# Minibinder recognition of a STAS/SEC14 domain protein

The target is a STAS/SEC14 domain-containing protein from Cytophagales.

Target sequence: MITEVFSAPYATASYDSETLCITLVWNGSPTKDEYKQPFLAMIAFGRKTRVDSMLSDISQQGIISPDNRKWFEKEMMPQAVEAGLKRAAIVTNGNAFKLYYINLILSAVNKFPIVTKLFNKRPEAYEWLHSFQVAAVKK

Starting binder, 72 residues: QEEEYIEFYYYSGGKWRSRLLLEKNAAKFNAFASRYEKDLNADPGKIFKFNDEFEELMEEILEEIDEELAEQ

Here is the predicted structure of the unmutated complex.
Amino acid sequence: MITEVFSAPYATASYDSETLCITLVWNGSPTKDEYKQPFLAMIAFGRKTRVDSMLSDISQQGIISPDNRKWFEKEMMPQAVEAGLKRAAIVTNGNAFKLYYINLILSAVNKFPIVTKLFNKRPEAYEWLHSFQVAAVKK
Amino acid sequence: QEEEYIEFYYYSGGKWRSRLLLEKNAAKFNAFASRYEKDLNADPGKIFKFNDEFEELMEEILEEIDEELAEQ
Repeated sequence: MITEVFSAPYATASYDSETLCITLVWNGSPTKDEYKQPFLAMIAFGRKTRVDSMLSDISQQGIISPDNRKWFEKEMMPQAVEAGLKRAAIVTNGNAFKLYYINLILSAVNKFPIVTKLFNKRPEAYEWLHSFQVAAVKK
Repeated sequence: QEEEYIEFYYYSGGKWRSRLLLEKNAAKFNAFASRYEKDLNADPGKIFKFNDEFEELMEEILEEIDEELAEQ
């Protein structure tokens, strides 16, 4: 079952109960306050519902301020760990500005026990996330 | 004593790749980020003004990665 967790012109988040995965898709450059909103909604959702993994597609995301990046590391990552998030896939192209942002963000994420991997397209990211659940299937 | 490593991500051959990088080389990247922090908080789009400097920095970092691989 797919549940809408957050929806705004700048970002959408949906939860798939079959895979325990939230998919977050960014569109454009959020304001400093808008940047926080989908993360806060996902944390509140994850306190009430089991969420094992997340896919964040930033390919259409604009540039994020250093203040927002520092907020993410200081305020959001600890709450994601506490809520039980185990794996994250980040989907984006490899242009110069994404390289800048990715290295700053993953420097923060790698301090936490969340297994994170980069992809340039969603199907490969989902395949990787799904592989952790399929390995436990009995027949 | 300064032999700390961090994972550094780059895009090559149509794929994301990573490798461990000595902290001294990561410091160049962090210094770049710190130098422009005020400007980028005021206007994140200013990153485009720094594009040539950033690309040169990335070339230096990637060149150092290639040299480390060649030491094997």

The target's site centers on a largely hydrophobic helix bearing Ala96, Phe97, Leu99, Tyr100, Asn103 and Leu104. On one side lie Ile63, Pro66 and the charged Asp67, Arg69 and Lys70; on the other, Leu118, Phe119 and Asn120. The binder meets this surface with two strands and two helices. All structures and outcomes described here are computational predictions, not experimental measurements.

## 1. A33Y + L40E + P44F + G45W

This variant is strongly disfavored by the calculation and has no reliable pose. In the starting binder, Ala33 rests against target Tyr100 and Leu104, Leu40 against Pro66, and Pro44 against Ile63 and Ser65, while Gly45 grazes Ile63. Three large rings and a new charge may overload these helical positions, but their effects cannot be separated.

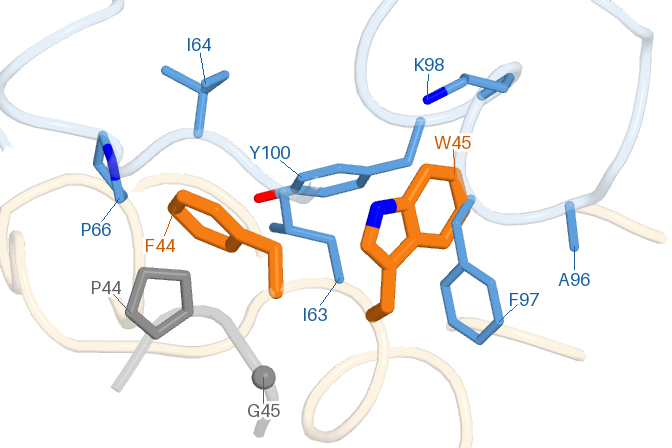
G45W and P44F, laid onto the earlier pose near target Ile63, Pro66 and Phe97, with old side chains gray, new ones orange and target residues blue. Each close-up shows one of several predicted models, with close polar atoms joined by dashes; the text goes by what most predictions agree on, which may be fewer bonds.

## 2. N51R

The modelled interface improves. In the binder's second helix, Asn51 only brushes target Ala96 and Phe97, whereas Arg51 lies against Phe97. Its long side chain plausibly covers the ring better, although binder Phe48 loses contact with target Ile63. This variant becomes the current lead.

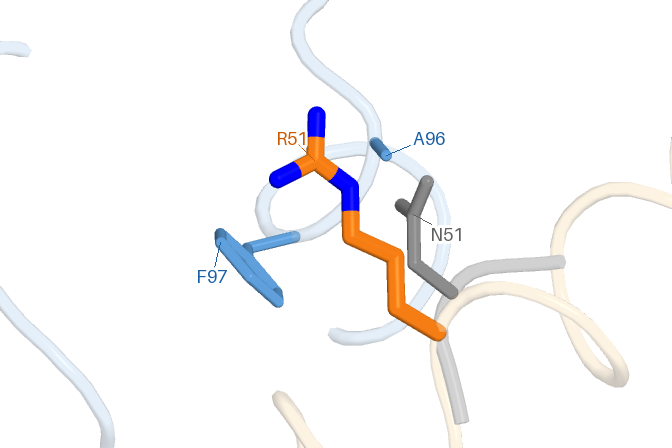
N51R beside target Ala96 and Phe97.

## 3. Y11P

The result is a large predicted loss, with no dependable pose. Tyr11, in the binder's first strand, had contacted target Gly94 and Asn120. Proline lacks both its reach and its backbone NH, which may matter in this sequence background.

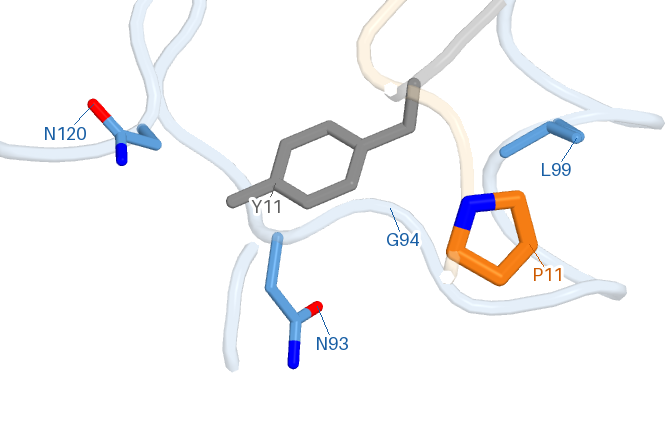
Y11P, laid onto the earlier pose near target Gly94, Leu99 and Asn120.

## 4. N41A

The modelled interface deteriorates sharply, and the binder's placement becomes uncertain. Asn41, in its first helix, had touched target Pro66 and hydrogen-bonded to Lys32 and Asp67. Alanine has no side-chain amide, so lost bonding to Asp67 may contribute here.

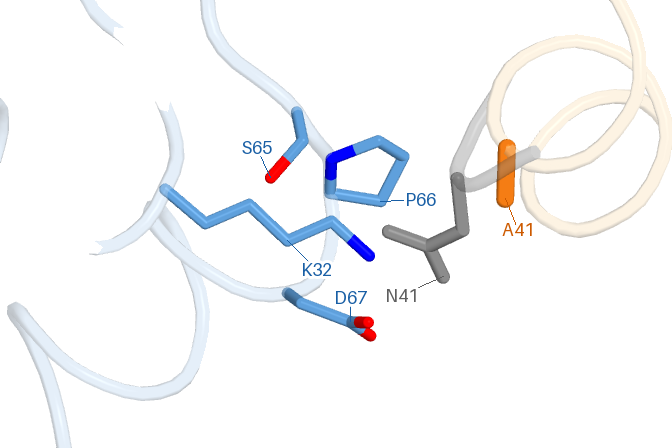
N41A near target Lys32, Pro66 and Asp67.

## 5. F8M + Y11E + F48P + E55R

These edits are expected to hurt severely, and no clear pose emerges. The binder gives up aromatic contacts from Phe8 to target Asn103, Tyr11 to Gly94 and Asn120, and Phe48 to Phe97; Glu55 had scarcely reached Ala96. Proline could also distort the second helix, though no single cause is isolated.

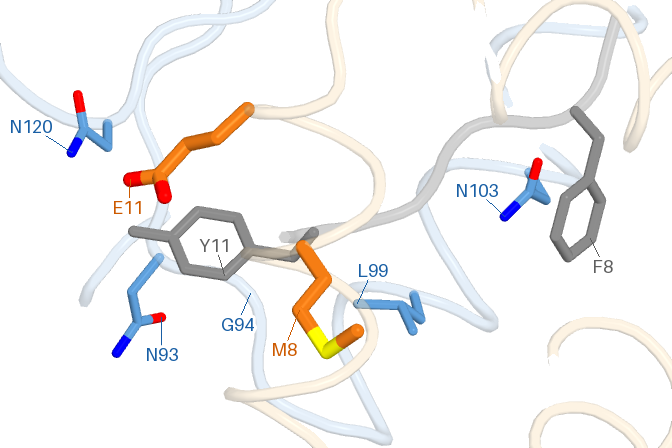
Y11E and F8M, laid onto the earlier pose near target Gly94, Asn103 and Asn120.

## 6. F8N + W16F + A33S

The variant is far inferior by the score and cannot be placed reliably. Trp16, in the binder's second strand, had hydrogen-bonded to the backbone of target Thr92 and contacted residues including Leu99, Ile102, Leu118 and Phe119. Phenylalanine is smaller and lacks the indole NH. However, polar groups also replace binder Phe8 at target Asn103 and Ala33 at Leu104, so any of the edits may be responsible.

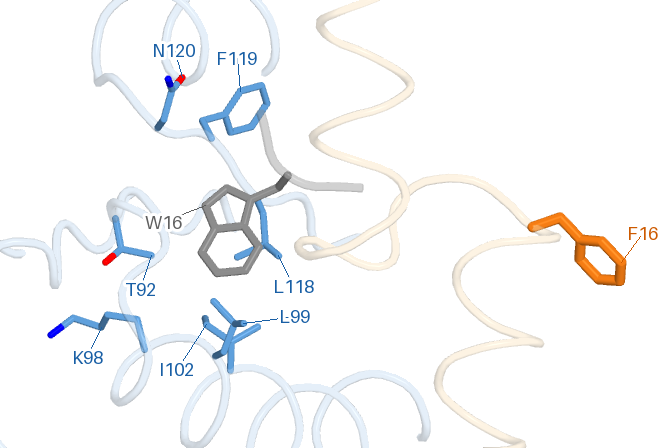
W16F, laid onto the earlier pose among target Thr92, Leu99, Leu118 and Phe119.

## 7. F54L

The calculation favors this edit. Phe54, in the binder's second helix, contacts only target Tyr100 in the current lead, while Leu54 also reaches Ala96 and Phe97. Binder Phe48 regains target Ile63 as well. The compact, branched side chain appears to fit better than a flat ring, and it is carried forward.

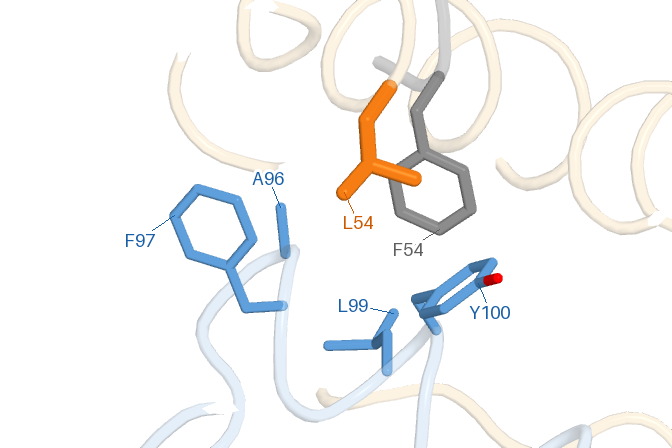
F54L against target Ala96, Phe97 and Tyr100.

## 8. N41A

On the lead containing Leu54, this edit gives a predicted loss, though a milder one than before. Binder Ala41 keeps the backbone hydrogen bond to target Lys32 and the contact with Pro66, but loses all interaction with Asp67. Nothing evidently compensates in this variant, so Asn41 stays.

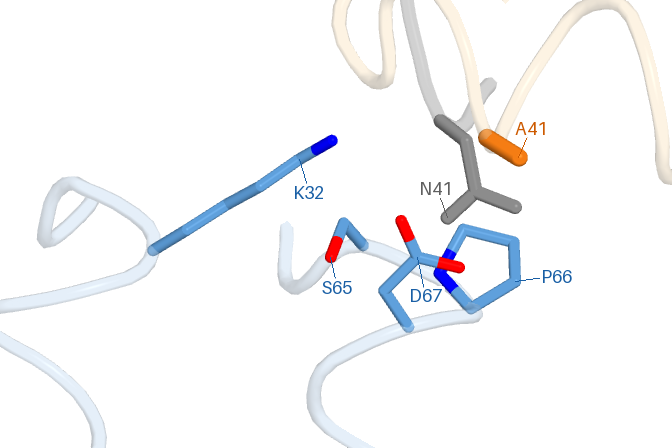
N41A beside target Lys32, Ser65, Pro66 and Asp67.

## 9. F8H + Y9I + G14V + R51F

The calculation heavily disfavors this set and finds no trustworthy pose. Binder Tyr9 had lain along target Ile102, Asn103, Leu106 and Leu118 and hydrogen-bonded to Asn110, a bond isoleucine cannot make. Valine may strain the binder loop where Gly14 bonds to target Asn120. Binder Phe8 and Arg51, which contacted target Asn103 and Phe97, change too, leaving the cause unresolved.

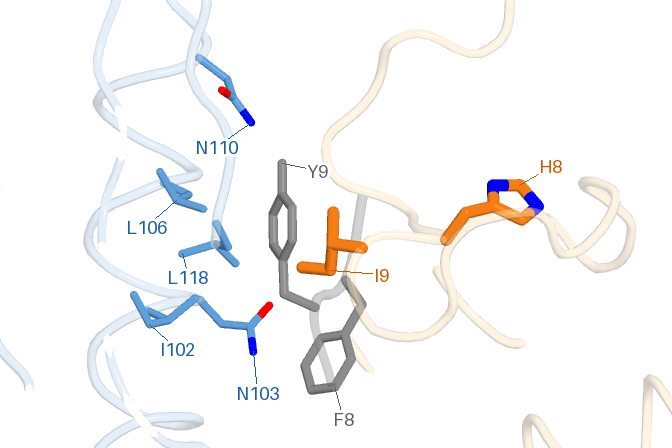
Y9I and F8H, laid onto the earlier pose near target Asn103, Leu106 and Asn110.

## 10. P44T

The score is essentially unchanged. Threonine, in the binder's second helix, meets target Ile63 and Ser65 as proline does, although binder Phe48 slips off Ile63. Either small residue seems adequate, and the current lead keeps Pro44.

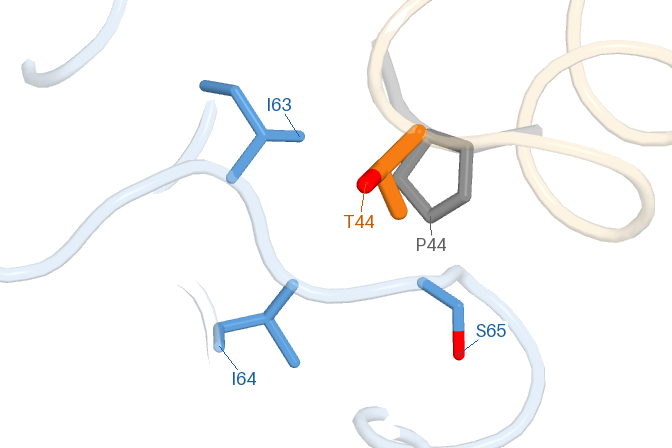
P44T beside target Ile63 and Ser65.

## 11. K49E + M58I + E59D

Together these edits bring a predicted gain and are adopted. All lie in the binder's second helix. Ile58 touches target Leu99 just as Met58 did, and positions 49 and 59 make no lasting target contact before or after. The contacts do not explain the gain.

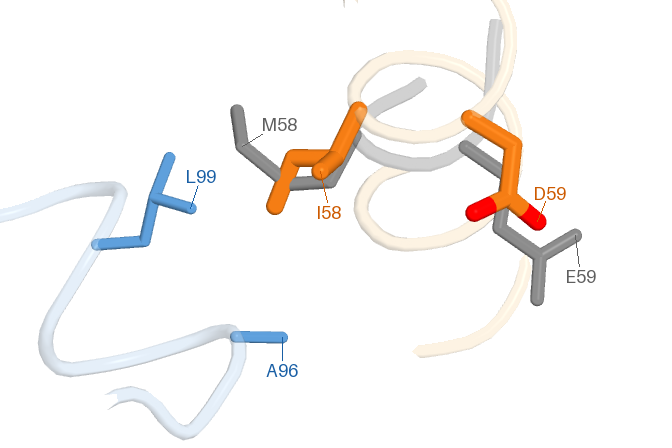
M58I and E59D near target Ala96 and Leu99.

## 12. Y5K + Y11P + A33R + N41A

The variant is superior by the score and becomes the current lead. Binder Pro11 trades tyrosine's contacts with target Gly94 and Asn120 for one with Leu99. Ala41 again gives up target Asp67, Arg33 only skims Tyr100 and Leu104, and loop position 5 remains out of steady contact.

Elsewhere, binder Trp16 gains a hydrogen bond to target Asn120 and Glu37 a salt bridge to Arg69, while Tyr9 loses Ile102. The new polar links may offset the losses. Y11P and N41A were each disfavored alone on earlier leads, so their effects appear to depend on context, and no one edit can take the credit.

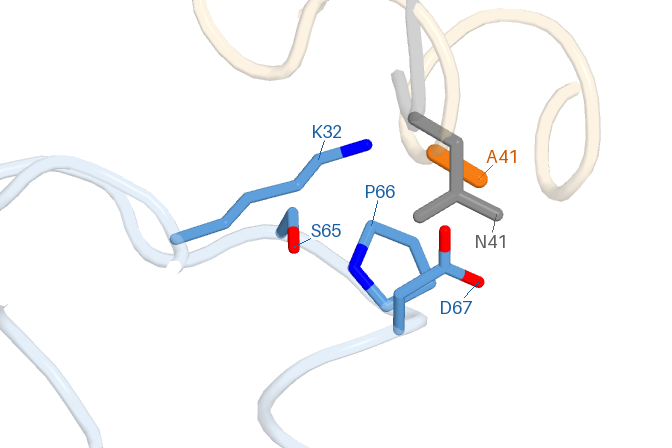
N41A near target Lys32, Pro66 and Asp67.

## 13. L54M

This edit is expected to hurt, and it is not kept. Binder Met54 holds target Phe97 and Tyr100 but loses Ala96. Binder Ile58 gains target Tyr100, yet Tyr9 and Phe29 lose packing against Asn103, and Ala41 its bond to Lys32. The unbranched side chain may seat the binder less well.

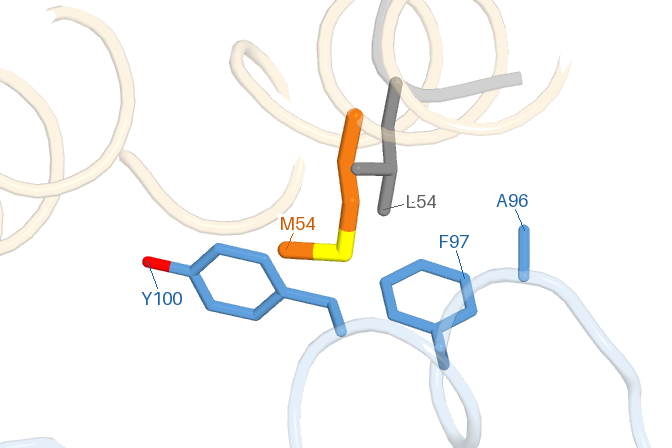
L54M against target Ala96, Phe97 and Tyr100.

## 14. K15S

A large predicted loss follows, with no settled pose. Lys15, in the binder's second strand, had hardly touched target Asn120, so its contacts do not account for the result. An effect on the binder's own fold is possible.

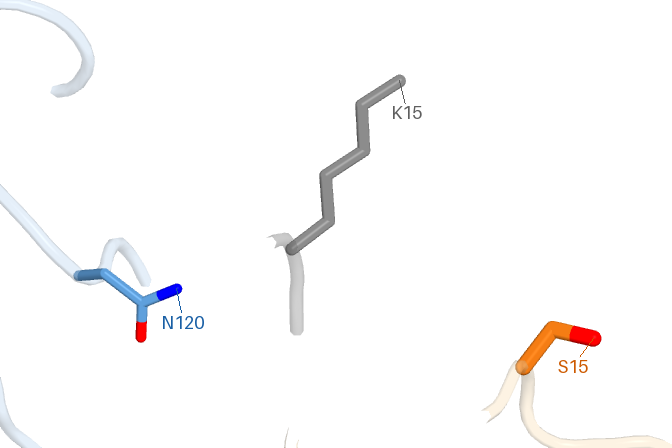
K15S, laid onto the earlier pose near target Asn120.

## 15. F29Y + E37Q + A41L + G45D

The modelled interface deteriorates greatly, and no pose is well supported. Binder Glu37 had formed salt bridges with target Arg69 and Lys70, which neutral glutamine cannot do. The edits also add a hydroxyl to binder Phe29 against target Tyr100, Asn103 and Leu104, bulk beside Pro66, and a charge at binder position 45, which had no steady contact. Their individual shares are unknown.

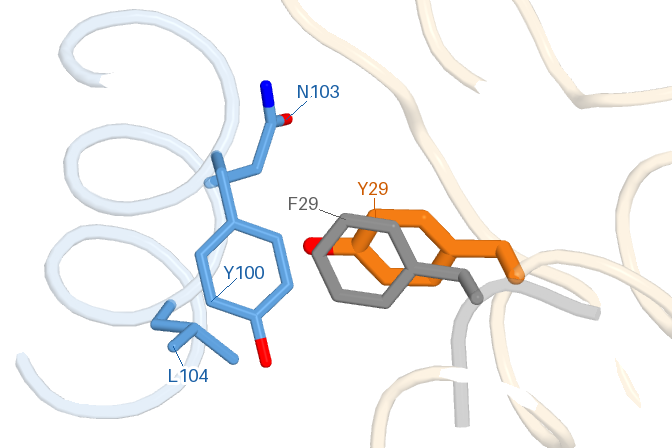
F29Y beside target Tyr100, Asn103 and Leu104.

## 16. Y9Q

The calculation strongly disfavors this edit, leaving the binder without a credible pose. Its Tyr9 had covered target Asn103, Leu106 and Leu118, hydrogen-bonding to Asn110 and, through the backbone, to Asn103. Glutamine can still form hydrogen bonds, which suggests that the ring's shape and nonpolar surface matter.

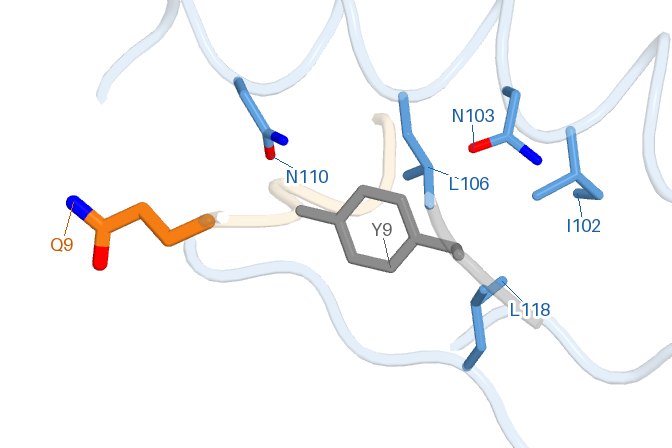
Y9Q, laid onto the earlier pose near target Asn103, Leu106, Asn110 and Leu118.

## 17. F48M

The predicted effect is neutral. Binder Met48 keeps target Phe97 but loses Ile63, while binder Pro44 also leaves Ile63 and Tyr9 no longer packs against Asn103. A flexible nonpolar chain seems sufficient here, but Phe48 is retained.

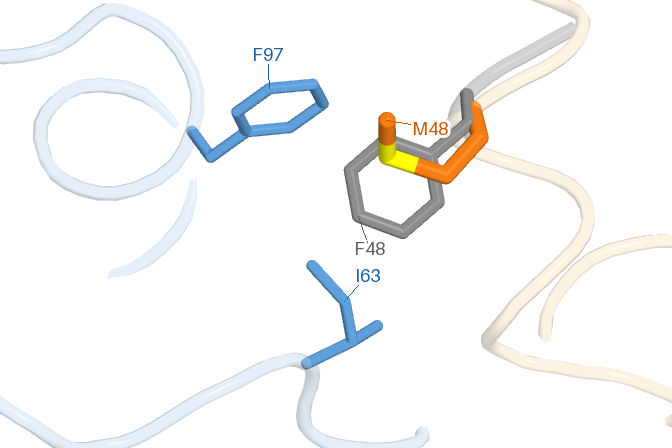
F48M beside target Ile63 and Phe97.

## What the predictions favor

The best design is variant 12, which carries Y5K + Y11P + A33R + N41A + K49E + N51R + F54L + M58I + E59D. It is far superior to the start by the score, and its interface is predicted with confidence.

Final sequence: QEEEKIEFYYPSGGKWRSRLLLEKNAAKFNAFRSRYEKDLAADPGKIFEFRDELEELIDEILEEIDEELAEQ

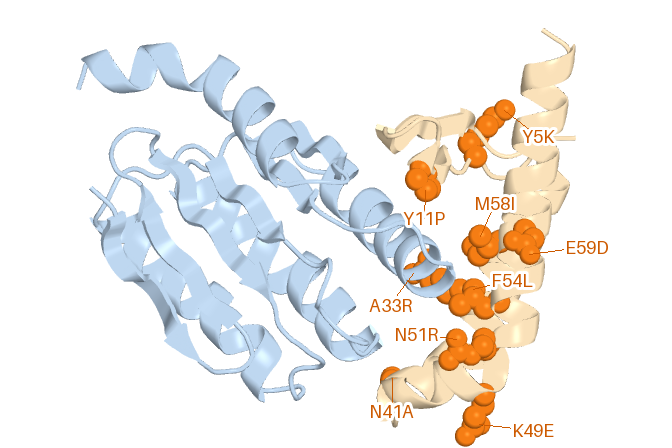
The final complex, with the target pale blue, the binder pale orange and side chains that differ from the start as orange spheres.

The predictions favor a binder that covers the target helix around Phe97 and Tyr100 with nonpolar surface, supplied here by Phe29, Phe32, Ile47, Phe48, Leu54 and Ile58. At binder position 54, leucine is preferred to phenylalanine or methionine, and at 51, arginine to asparagine. Position 48 tolerates methionine, and 44 threonine.

On the binder's strands, Tyr9 offers a ring to target Leu106 and Leu118 and a hydroxyl to Asn110, while Trp16 spans the region between Leu99 and Phe119. At the opposite edge, acidic binder Glu37 complements target Arg69 and Lys70. Trp16 and Glu37 were changed only in combinations, so their importance is inferred largely from contacts.

The calculation argues against glutamine at binder position 9, serine at 15, and the combination that puts large rings at 33, 44 and 45. Pro11 and Ala41 are favored only as part of the set in which they entered the lead.